# Tuning an antibody against CutA1, edit by edit

The target is CutA1, a divalent ion tolerance protein from the Microgenomates group. The site is a mostly helical surface rich in charged and polar side chains, and the binder is an antibody Fv.

Target sequence: MVYYLSMDEVSMKPVFINIPCPTKEEAIKLCTGLLEQELCVTTKIYEHVRLMWLEEKKITGDDVVIMTLKTTDINIPKIHRYMAEHHSWGNPCVEVGGIPVSRSSPSSLICVDLV

Starting design: VH: EVQLQQSGAELVKPGASVKLSCTASGFTLDFNLIHWVKQRPEQGLEWIGRINSDTDNIKYDPKFQGKATITADTSSNTAYLQLSSLTSEDTAVYYCARYIPDGYWGQGTTLTVSS VL: DIVLTQSQKFMSTSVGDRVSVTCKASQNVVFLLAWYQQKPGQSPKALIYSASIKESGVPDRFTGSGSGTDFTLTISNVQSEDLAEYFCQQHNELPYTFGGGTKLEIK

Predicted starting complex, target first:
């Protein structure tokens, strides 16, 4: 819906996409490639990000780098494929935010299950 | 293993055309830009152009527009550089390369233009 | 076009030394500069991209630094196999121009 409004009513929507990386160096590499592939318009890299979650009733976490992409929803499938090809984790979580539809909820769950 | 395999050496006469090939393995052309570079001992390295095979977006150095034609065939995972109206100034080694996310260069193709 | 100047065409050094290869851009390229090594009779090999990020498999003795217009490739503890020509290339603006190269000789 999601990204799944009726095709006749769909226009490209601006989205932000967050993707965690293990290092700044990898984030720069991936962001550069996405820009050159014209899969996003701008990127930002946030270092020293602490992710925290519950796992079997325990608080756990990891320290990561976050890359944030500005793009349109039409590019989301290609960005997933780019990450599968080039991201060192193979299938990182891809979180999508923007006007009312988020693909990243299912993607976040899938990324956790696959990682 | 990522590799770029280029076609063999060419000996051609002035005024002819030639088409050099560059076959990728270990990655797909539709998510990786392929660049072409000319090398002559006295003039060093010159960037010719690049192709985005997903969008068919091709960029050339203006010095090579009209001389060079870059194409790709995603079904064979092969990029091509065609050089037309050959002169002695086109005698060089020609490389294909991927710059990002990790840089790889082909082994080069020696082109000799001689009467 | 952006002109990249490698002011030293030739450098001579000894095994174990520290050497610095410089590259100056005619205009700001931010951090979008790559370094390549070309050994005699071989194709170029990528060493550094985005000024300071090492390519996979590149020995720790190679480091890149700089931003804007002034960039440096530093080789610490030079080894005999580092005999090569070193080129910079900018990725900021089309066409993606190269420096003229610096040939490193090992005594």
């Amino acid at each position: 819906m999601v990204y799944y409004l009726s095709m006749d009513e769909v226009s490209m929507k601006p989205v932000f996409i967050n993707i965690p990386c293990p290092t700044k160096e990898e984030a720069i590499k991936l962001c550069t490639g996405l820009l050159e592939q014209e899969l996003c318009v701008t990127t930002k890299i946030y270092e020293h990000v602490r992710l925290m979650w519950l796992e079997e009733k325990k608080i756990t976490g990891d320290d990561v780098v976050i890359m944030t992409l500005k793009t349109t929803d039409i590019n989301i499938p290609k960005i997933h494929r780019y990450m599968a090809e080039h991201h060192s984790w193979g299938n990182p979580c891809v979180e999508v935010g923007g006007i009312p539809v988020s693909r990243s909820s299912p993607s976040s769950l899938i990324c956790v299950d696959l990682v | 293993e990522v590799q770029l395999q280029q076609s063999g050496a060419e000996l051609v006469k002035p005024g002819a055309s030639v088409k050099l090939s560059c076959t990728a393995s270990g990655f797909t052309l539709d998510f990786n830009l392929i660049h072409w570079v000319k090398q002559r001992p006295e003039q060093g390295l010159e960037w010719i152009g690049r192709i985005n095979s997903d969008t068919d977006n091709i960029k050339y150095d203006p010095k090579f527009q009209g001389k060079a034609t870059i194409t790709a065939d995603t079904s064979s995972n092969t990029a091509y550089l065609q050089l037309s109206s050959l002169t002695s100034e086109d005698t060089a080694v020609y490389y294909c390369a991927r710059y990002i996310p990790d840089g790889y260069w082909g082994q080069g193709t020696t082109l000799t233009v001689s009467s | 076009d952006i002109v990249l100047t490698q002011s030293q065409k030739f450098m001579s050094t000894s095994v174990g030394d520290r050497v610095s290869v410089t590259c100056k851009a005619s205009q700001n390229v931010v951090f979008l500069l790559a370094w390549y090594q070309q050994k005699p009779g071989q194709s170029p090999k990528a060493l550094i991209y985005s000024a300071s990020i090492k390519e996979s498999g590149v020995p720790d003795r190679f480091t890149g630094s700089g931003s804007g217009t002034d960039f440096t490739l530093t080789i610490s503890n030079v080894q005999s196999e580092d005999l090569a020509e070193y080129f910079c290339q900018q990725h900021n603006e089309l066409p993606y121009t190269f420096g003229g190269g610096t040939k490193l000789e090992i005594k």

On the target, one helical stretch runs from Glu25 to Gln37 and leads into a loop at Glu38 and Leu39, while another spans Lys78 to His86. Numbering is sequential along each chain, not by an antibody scheme.

All structures and binding effects here are computed by a model, not measured. Each variant is built from and compared with the reference, the best design so far.

## 1. Heavy-chain I100F

Predicted affinity after heavy-chain I100F stands above that of the starting design. In CDR-H3, isoleucine rests against target Lys29, Thr32 and Gly33, whereas phenylalanine covers Thr32, Gly33 and Glu36. Glycine leaves the helix surface open, which plausibly suits a flat ring. Heavy-chain His35 also gains a hydrogen bond to target Glu36. This becomes the reference.

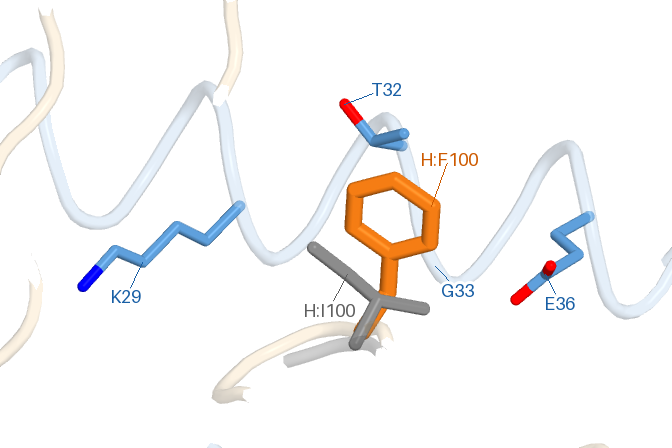
Heavy-chain I100F, with the old side chain gray, the new one orange, and target Lys29, Thr32, Gly33 and Glu36 blue. Only one of the repeated predictions is pictured each time, with dashes for its possible hydrogen bonds; only those that persist from model to model count as bonds in the text.

## 2. Heavy-chain R98N/light-chain E55D

The heavy-chain R98N/light-chain E55D variant is expected to bind on par with the reference. The CDR-H3 arginine only grazes target His86, so little seems lost when asparagine finds no lasting partner. In CDR-L2, the shorter aspartate preserves the salt bridge to target Lys29. Neither edit is kept.

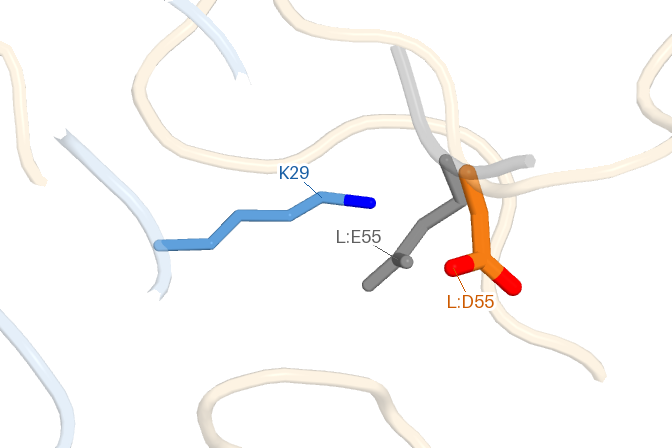
Light-chain E55D beside target Lys29.

## 3. Heavy-chain F27S/N32D

In the model, the heavy-chain F27S/N32D form performs far worse than the reference. Beforehand, CDR-H1 Phe27 brushes target Glu85 and His86, and heavy-chain Asn32 hydrogen-bonds to both. An aspartate might repel Glu85, but the variant cannot be placed reliably on the target, so this remains conjecture. Both edits are dropped.

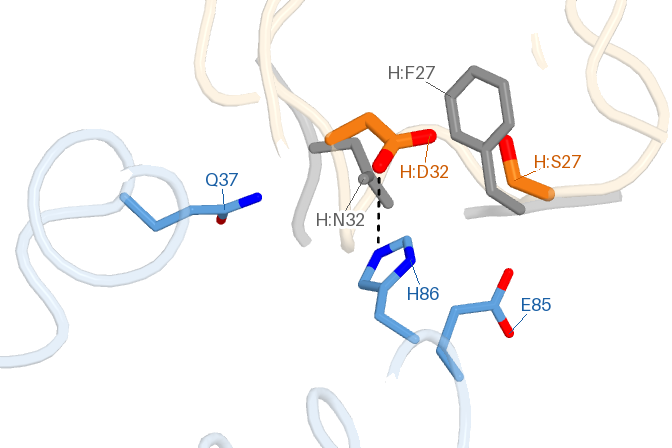
Heavy-chain F27S/N32D with target Gln37, Glu85 and His86.

## 4. Heavy-chain F31I

Introducing heavy-chain F31I improves predicted binding. The CDR-H1 phenylalanine lies against target Lys78 and Arg81, while isoleucine settles against Arg81, Tyr82 and Glu85. The smaller, branched side chain may let the loop sit more snugly, as heavy-chain Thr28 gains a hydrogen bond to target Arg81. Although light-chain Glu55 loses its salt bridge to target Lys29, this is the new reference.

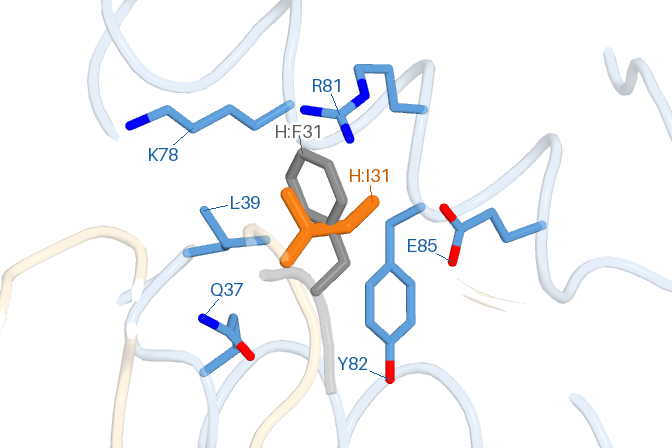
Heavy-chain F31I among target Lys78, Arg81, Tyr82 and Glu85.

## 5. Heavy-chain I31L/F100P

Computed affinity after heavy-chain I31L/F100P falls far below that of the reference. Leucine still meets target Arg81 and Tyr82 but not Glu85. Proline touches the same residues as phenylalanine, yet heavy-chain His35 loses its bond to target Glu36. Either leucine's shape or proline's constrained backbone could be responsible, and neither is kept.

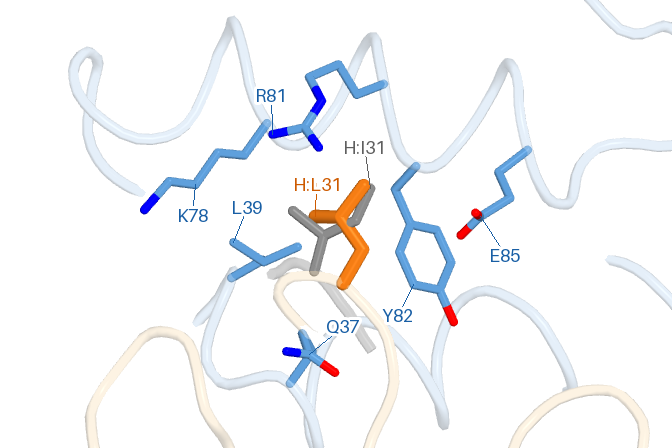
Heavy-chain I31L near target Arg81, Tyr82 and Glu85.

## 6. Heavy-chain N32Q

The heavy-chain N32Q variant is expected to bind much more weakly than the reference. Asparagine hydrogen-bonds to target Glu85 and His86 and, through its backbone, to Gln37. Glutamine holds only His86. It offers the same amide on a longer arm, which suggests that exact reach matters here. Asparagine stays.

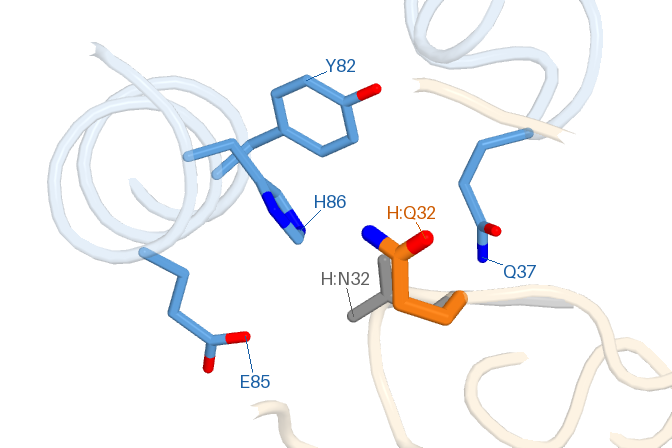
Heavy-chain N32Q with target Gln37, Tyr82, Glu85 and His86.

## 7. Heavy-chain F100Y

The heavy-chain F100Y form is predicted to perform on a par with the reference. Both rings cover target Thr32, Gly33 and Glu36, and the added hydroxyl finds no hydrogen-bond partner on the target. The ring itself appears to do the work. Phenylalanine remains.

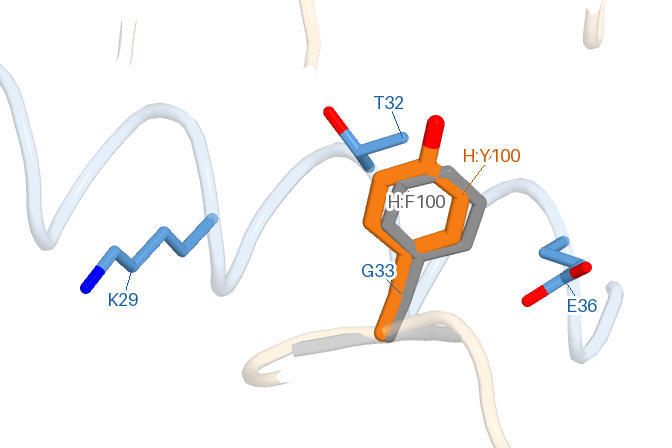
Heavy-chain F100Y against target Thr32, Gly33 and Glu36.

## 8. Heavy-chain P101Q

In this binder, heavy-chain P101Q severely impairs modelled binding. The CDR-H3 proline nestles among target Lys29, Leu30 and His86, spanning both helices, whereas glutamine merely skims Lys29. Heavy-chain Thr28 also lets go of target Glu85. A flexible polar side chain probably cannot replace a compact ring that both fills space and shapes the loop. The edit is discarded.

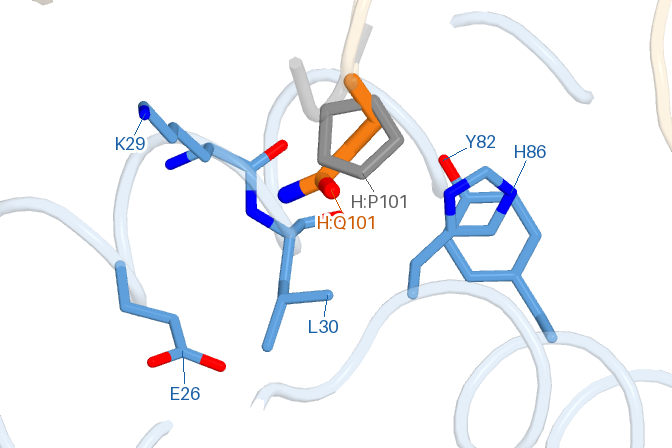
Heavy-chain P101Q near target Lys29, Leu30 and His86.

## 9. Heavy-chain R50L

Predicted affinity after heavy-chain R50L stands level with that of the reference. The CDR-H2 arginine's salt bridge to target Glu38 disappears, and leucine makes no stable contact in its place. That bridge seems to add little, as is common when water competes for the charges. The reference is unchanged.

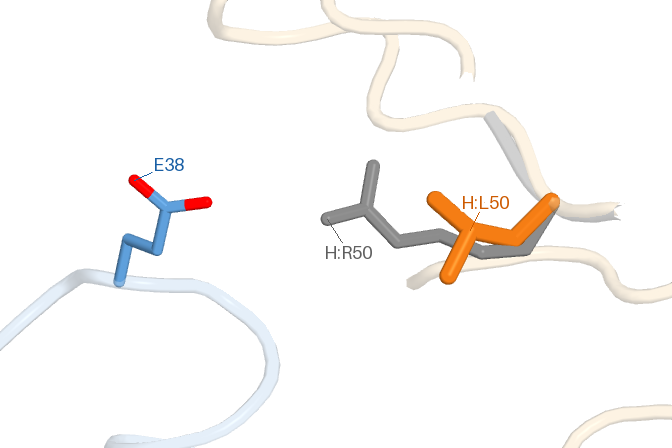
Heavy-chain R50L beside target Glu38.

## 10. Heavy-chain D30E/L33P

The heavy-chain D30E/L33P variant is expected to bind more weakly than the reference. Within CDR-H1, glutamate maintains the salt bridge to target Arg81. Proline still lies against target Glu36 and Gln37 but loses leucine's backbone hydrogen bond to Gln37. Its lack of a backbone NH is a plausible cause, though the edits are not tested separately. Both are dropped.

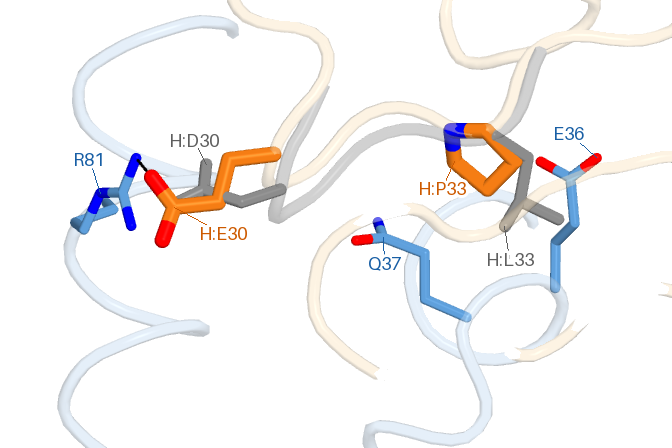
Heavy-chain D30E/L33P with target Glu36, Gln37 and Arg81.

## 11. Heavy-chain L33S/light-chain Y49F

Introduced together, heavy-chain L33S/light-chain Y49F improve predicted binding. Serine gives up leucine's packing but keeps the backbone bond to target Gln37 and adds another through its hydroxyl, a natural match for an amide. In the light-chain framework, tyrosine touches only target Lys29, while the less polar phenylalanine also reaches Ile28 and Thr32. Light-chain Glu55 regains its salt bridge to target Lys29. Either edit could drive the gain, and both enter the reference.

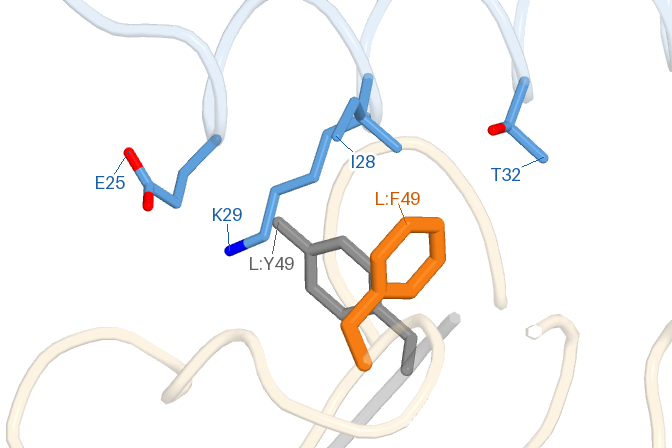
Light-chain Y49F against target Glu25, Ile28, Lys29 and Thr32.

## 12. Light-chain L94Y

Computed affinity after light-chain L94Y is about level with that of the reference. The CDR-L3 leucine has no settled contact, whereas tyrosine reaches far enough to hydrogen-bond to target Glu36. The new bond may only repay the cost of displacing water. The edit is not kept.

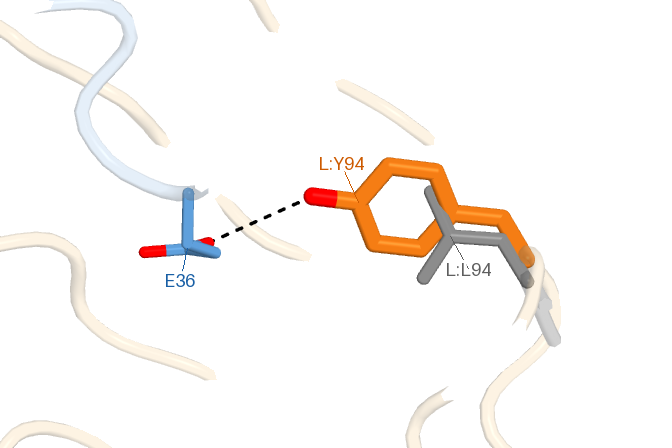
Light-chain L94Y beside target Glu36.

## 13. Heavy-chain I31F/light-chain S50M

The heavy-chain I31F/light-chain S50M variant is predicted to bind more weakly than the reference. In CDR-L2, methionine leans on target Ile28 and Thr32, where serine hardly reaches Ile28. The restored phenylalanine, however, loses target Tyr82 and Glu85. This agrees with variant 4's preference for isoleucine, though methionine's own effect is unknown. The reference stands.

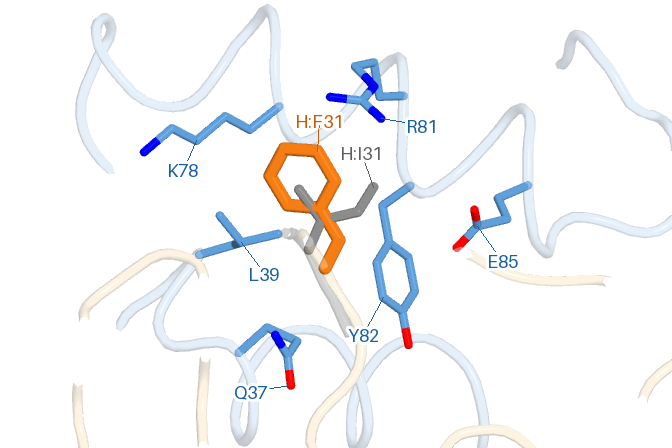
Heavy-chain I31F among target Lys78, Arg81, Tyr82 and Glu85.

## 14. Heavy-chain F100R

In the model, the heavy-chain F100R form performs worse than the reference. Arginine retains target Thr32 and Gly33 but loses the packing against Glu36 and forms no salt bridge with it. Heavy-chain Pro101 also loses target Leu30. A flat ring apparently suits this patch better than a flexible cation, and phenylalanine stays.

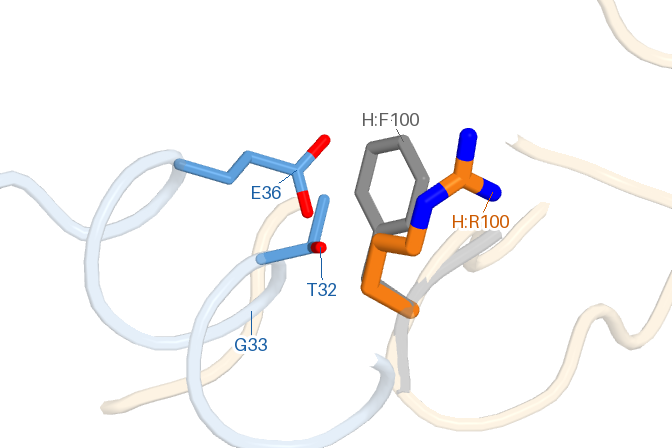
Heavy-chain F100R against target Thr32, Gly33 and Glu36.

## 15. Heavy-chain R50K

Introducing heavy-chain R50K has essentially no effect on predicted binding. Arginine now only brushes target Glu36, while lysine lies against it and forms a salt bridge. As in variant 9, charge pairing from this position seems to count for little. Arginine is retained.

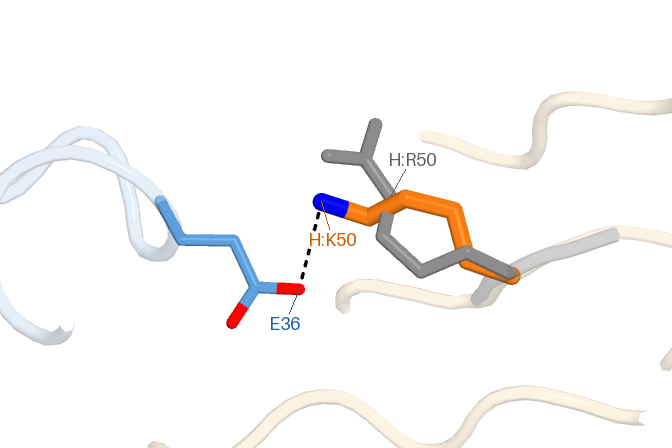
Heavy-chain R50K beside target Glu36.

## 16. Heavy-chain N52S/light-chain I53R

Modelled affinity after heavy-chain N52S/light-chain I53R stands below that of the reference. The CDR-H2 asparagine hydrogen-bonds to the backbone and side chain of target Gln37, which the shorter serine scarcely reaches. In CDR-L2, arginine gains a salt bridge to target Glu25, but gives up isoleucine's contact with Ile28 and approaches the positive Lys24. Either change could be costly, and both are dropped.

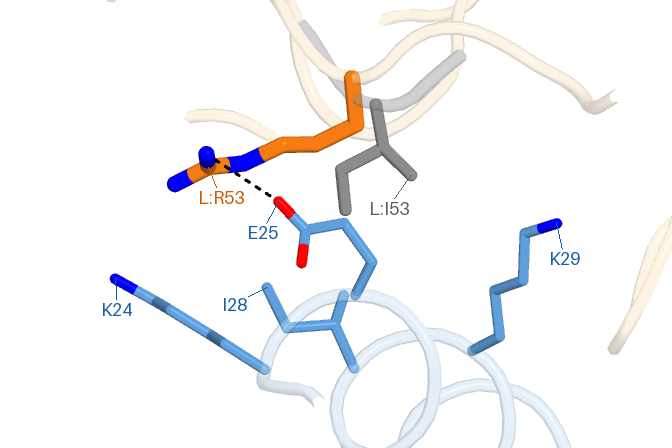
Light-chain I53R near target Lys24, Glu25 and Ile28.

## 17. Heavy-chain N32P/F100Y

The heavy-chain N32P/F100Y variant is expected to bind far more weakly than the reference. Proline loses asparagine's hydrogen bonds to target Glu85 and His86, and tyrosine covers target Thr32 and Gly33 but not Glu36. Since F100Y alone is neutral on an earlier reference, proline is the likelier cause. Neither edit is kept.

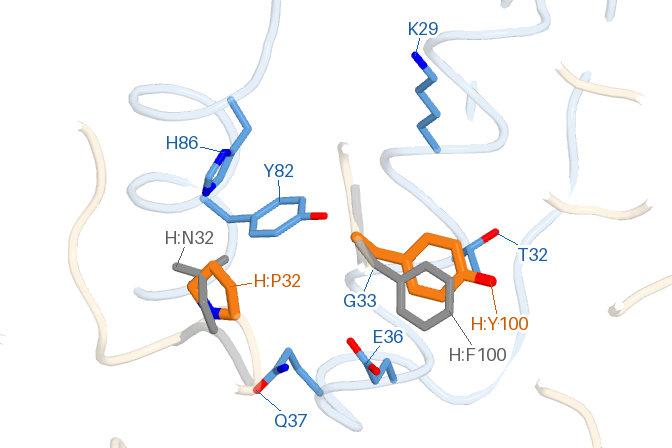
Heavy-chain N32P/F100Y with target Thr32, Gly33, Glu36, Gln37 and His86.

## What this target wants

The best design is variant 11, which carries heavy-chain F31I/L33S/I100F and light-chain Y49F. Its predicted binding is far better than that of the starting design, and its interface is modelled with confidence.

Final design: VH: EVQLQQSGAELVKPGASVKLSCTASGFTLDINSIHWVKQRPEQGLEWIGRINSDTDNIKYDPKFQGKATITADTSSNTAYLQLSSLTSEDTAVYYCARYFPDGYWGQGTTLTVSS VL: DIVLTQSQKFMSTSVGDRVSVTCKASQNVVFLLAWYQQKPGQSPKALIFSASIKESGVPDRFTGSGSGTDFTLTISNVQSEDLAEYFCQQHNELPYTFGGGTKLEIK

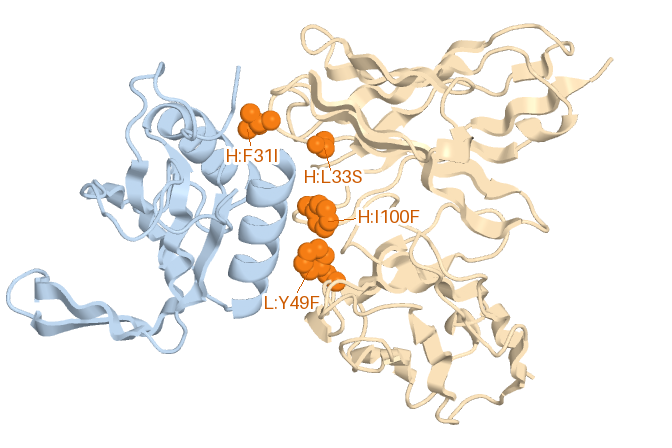
The final complex, with the target pale blue, the binder pale orange, and side chains that differ from the start as orange spheres.

The predictions favor an interface carried by heavy-chain CDR-H1 and CDR-H3. In CDR-H1, they prefer a branched Ile31 against target Arg81, Tyr82 and Glu85, and the short amide of heavy-chain Asn32 bonded to target Glu85 and His86. In CDR-H3, they prefer phenylalanine or tyrosine at position 100 over target Gly33, followed by a compact proline spanning the helices.

Other preferences rest on paired edits and are less certain: heavy-chain Ser33 and Asn52 as hydrogen-bond partners for target Gln37, and nonpolar light-chain Phe49 and Ile53 around target Ile28.

The predictions argue against replacing heavy-chain Asn32 or Pro101, or putting arginine at heavy-chain position 100. Every variant with a new proline in these loops also fares worse, though each carries a second edit. Extra polar links to target Glu36 bring no clear predicted gain, so close fit and well-placed hydrogen bonds appear to matter more than simply adding contacts.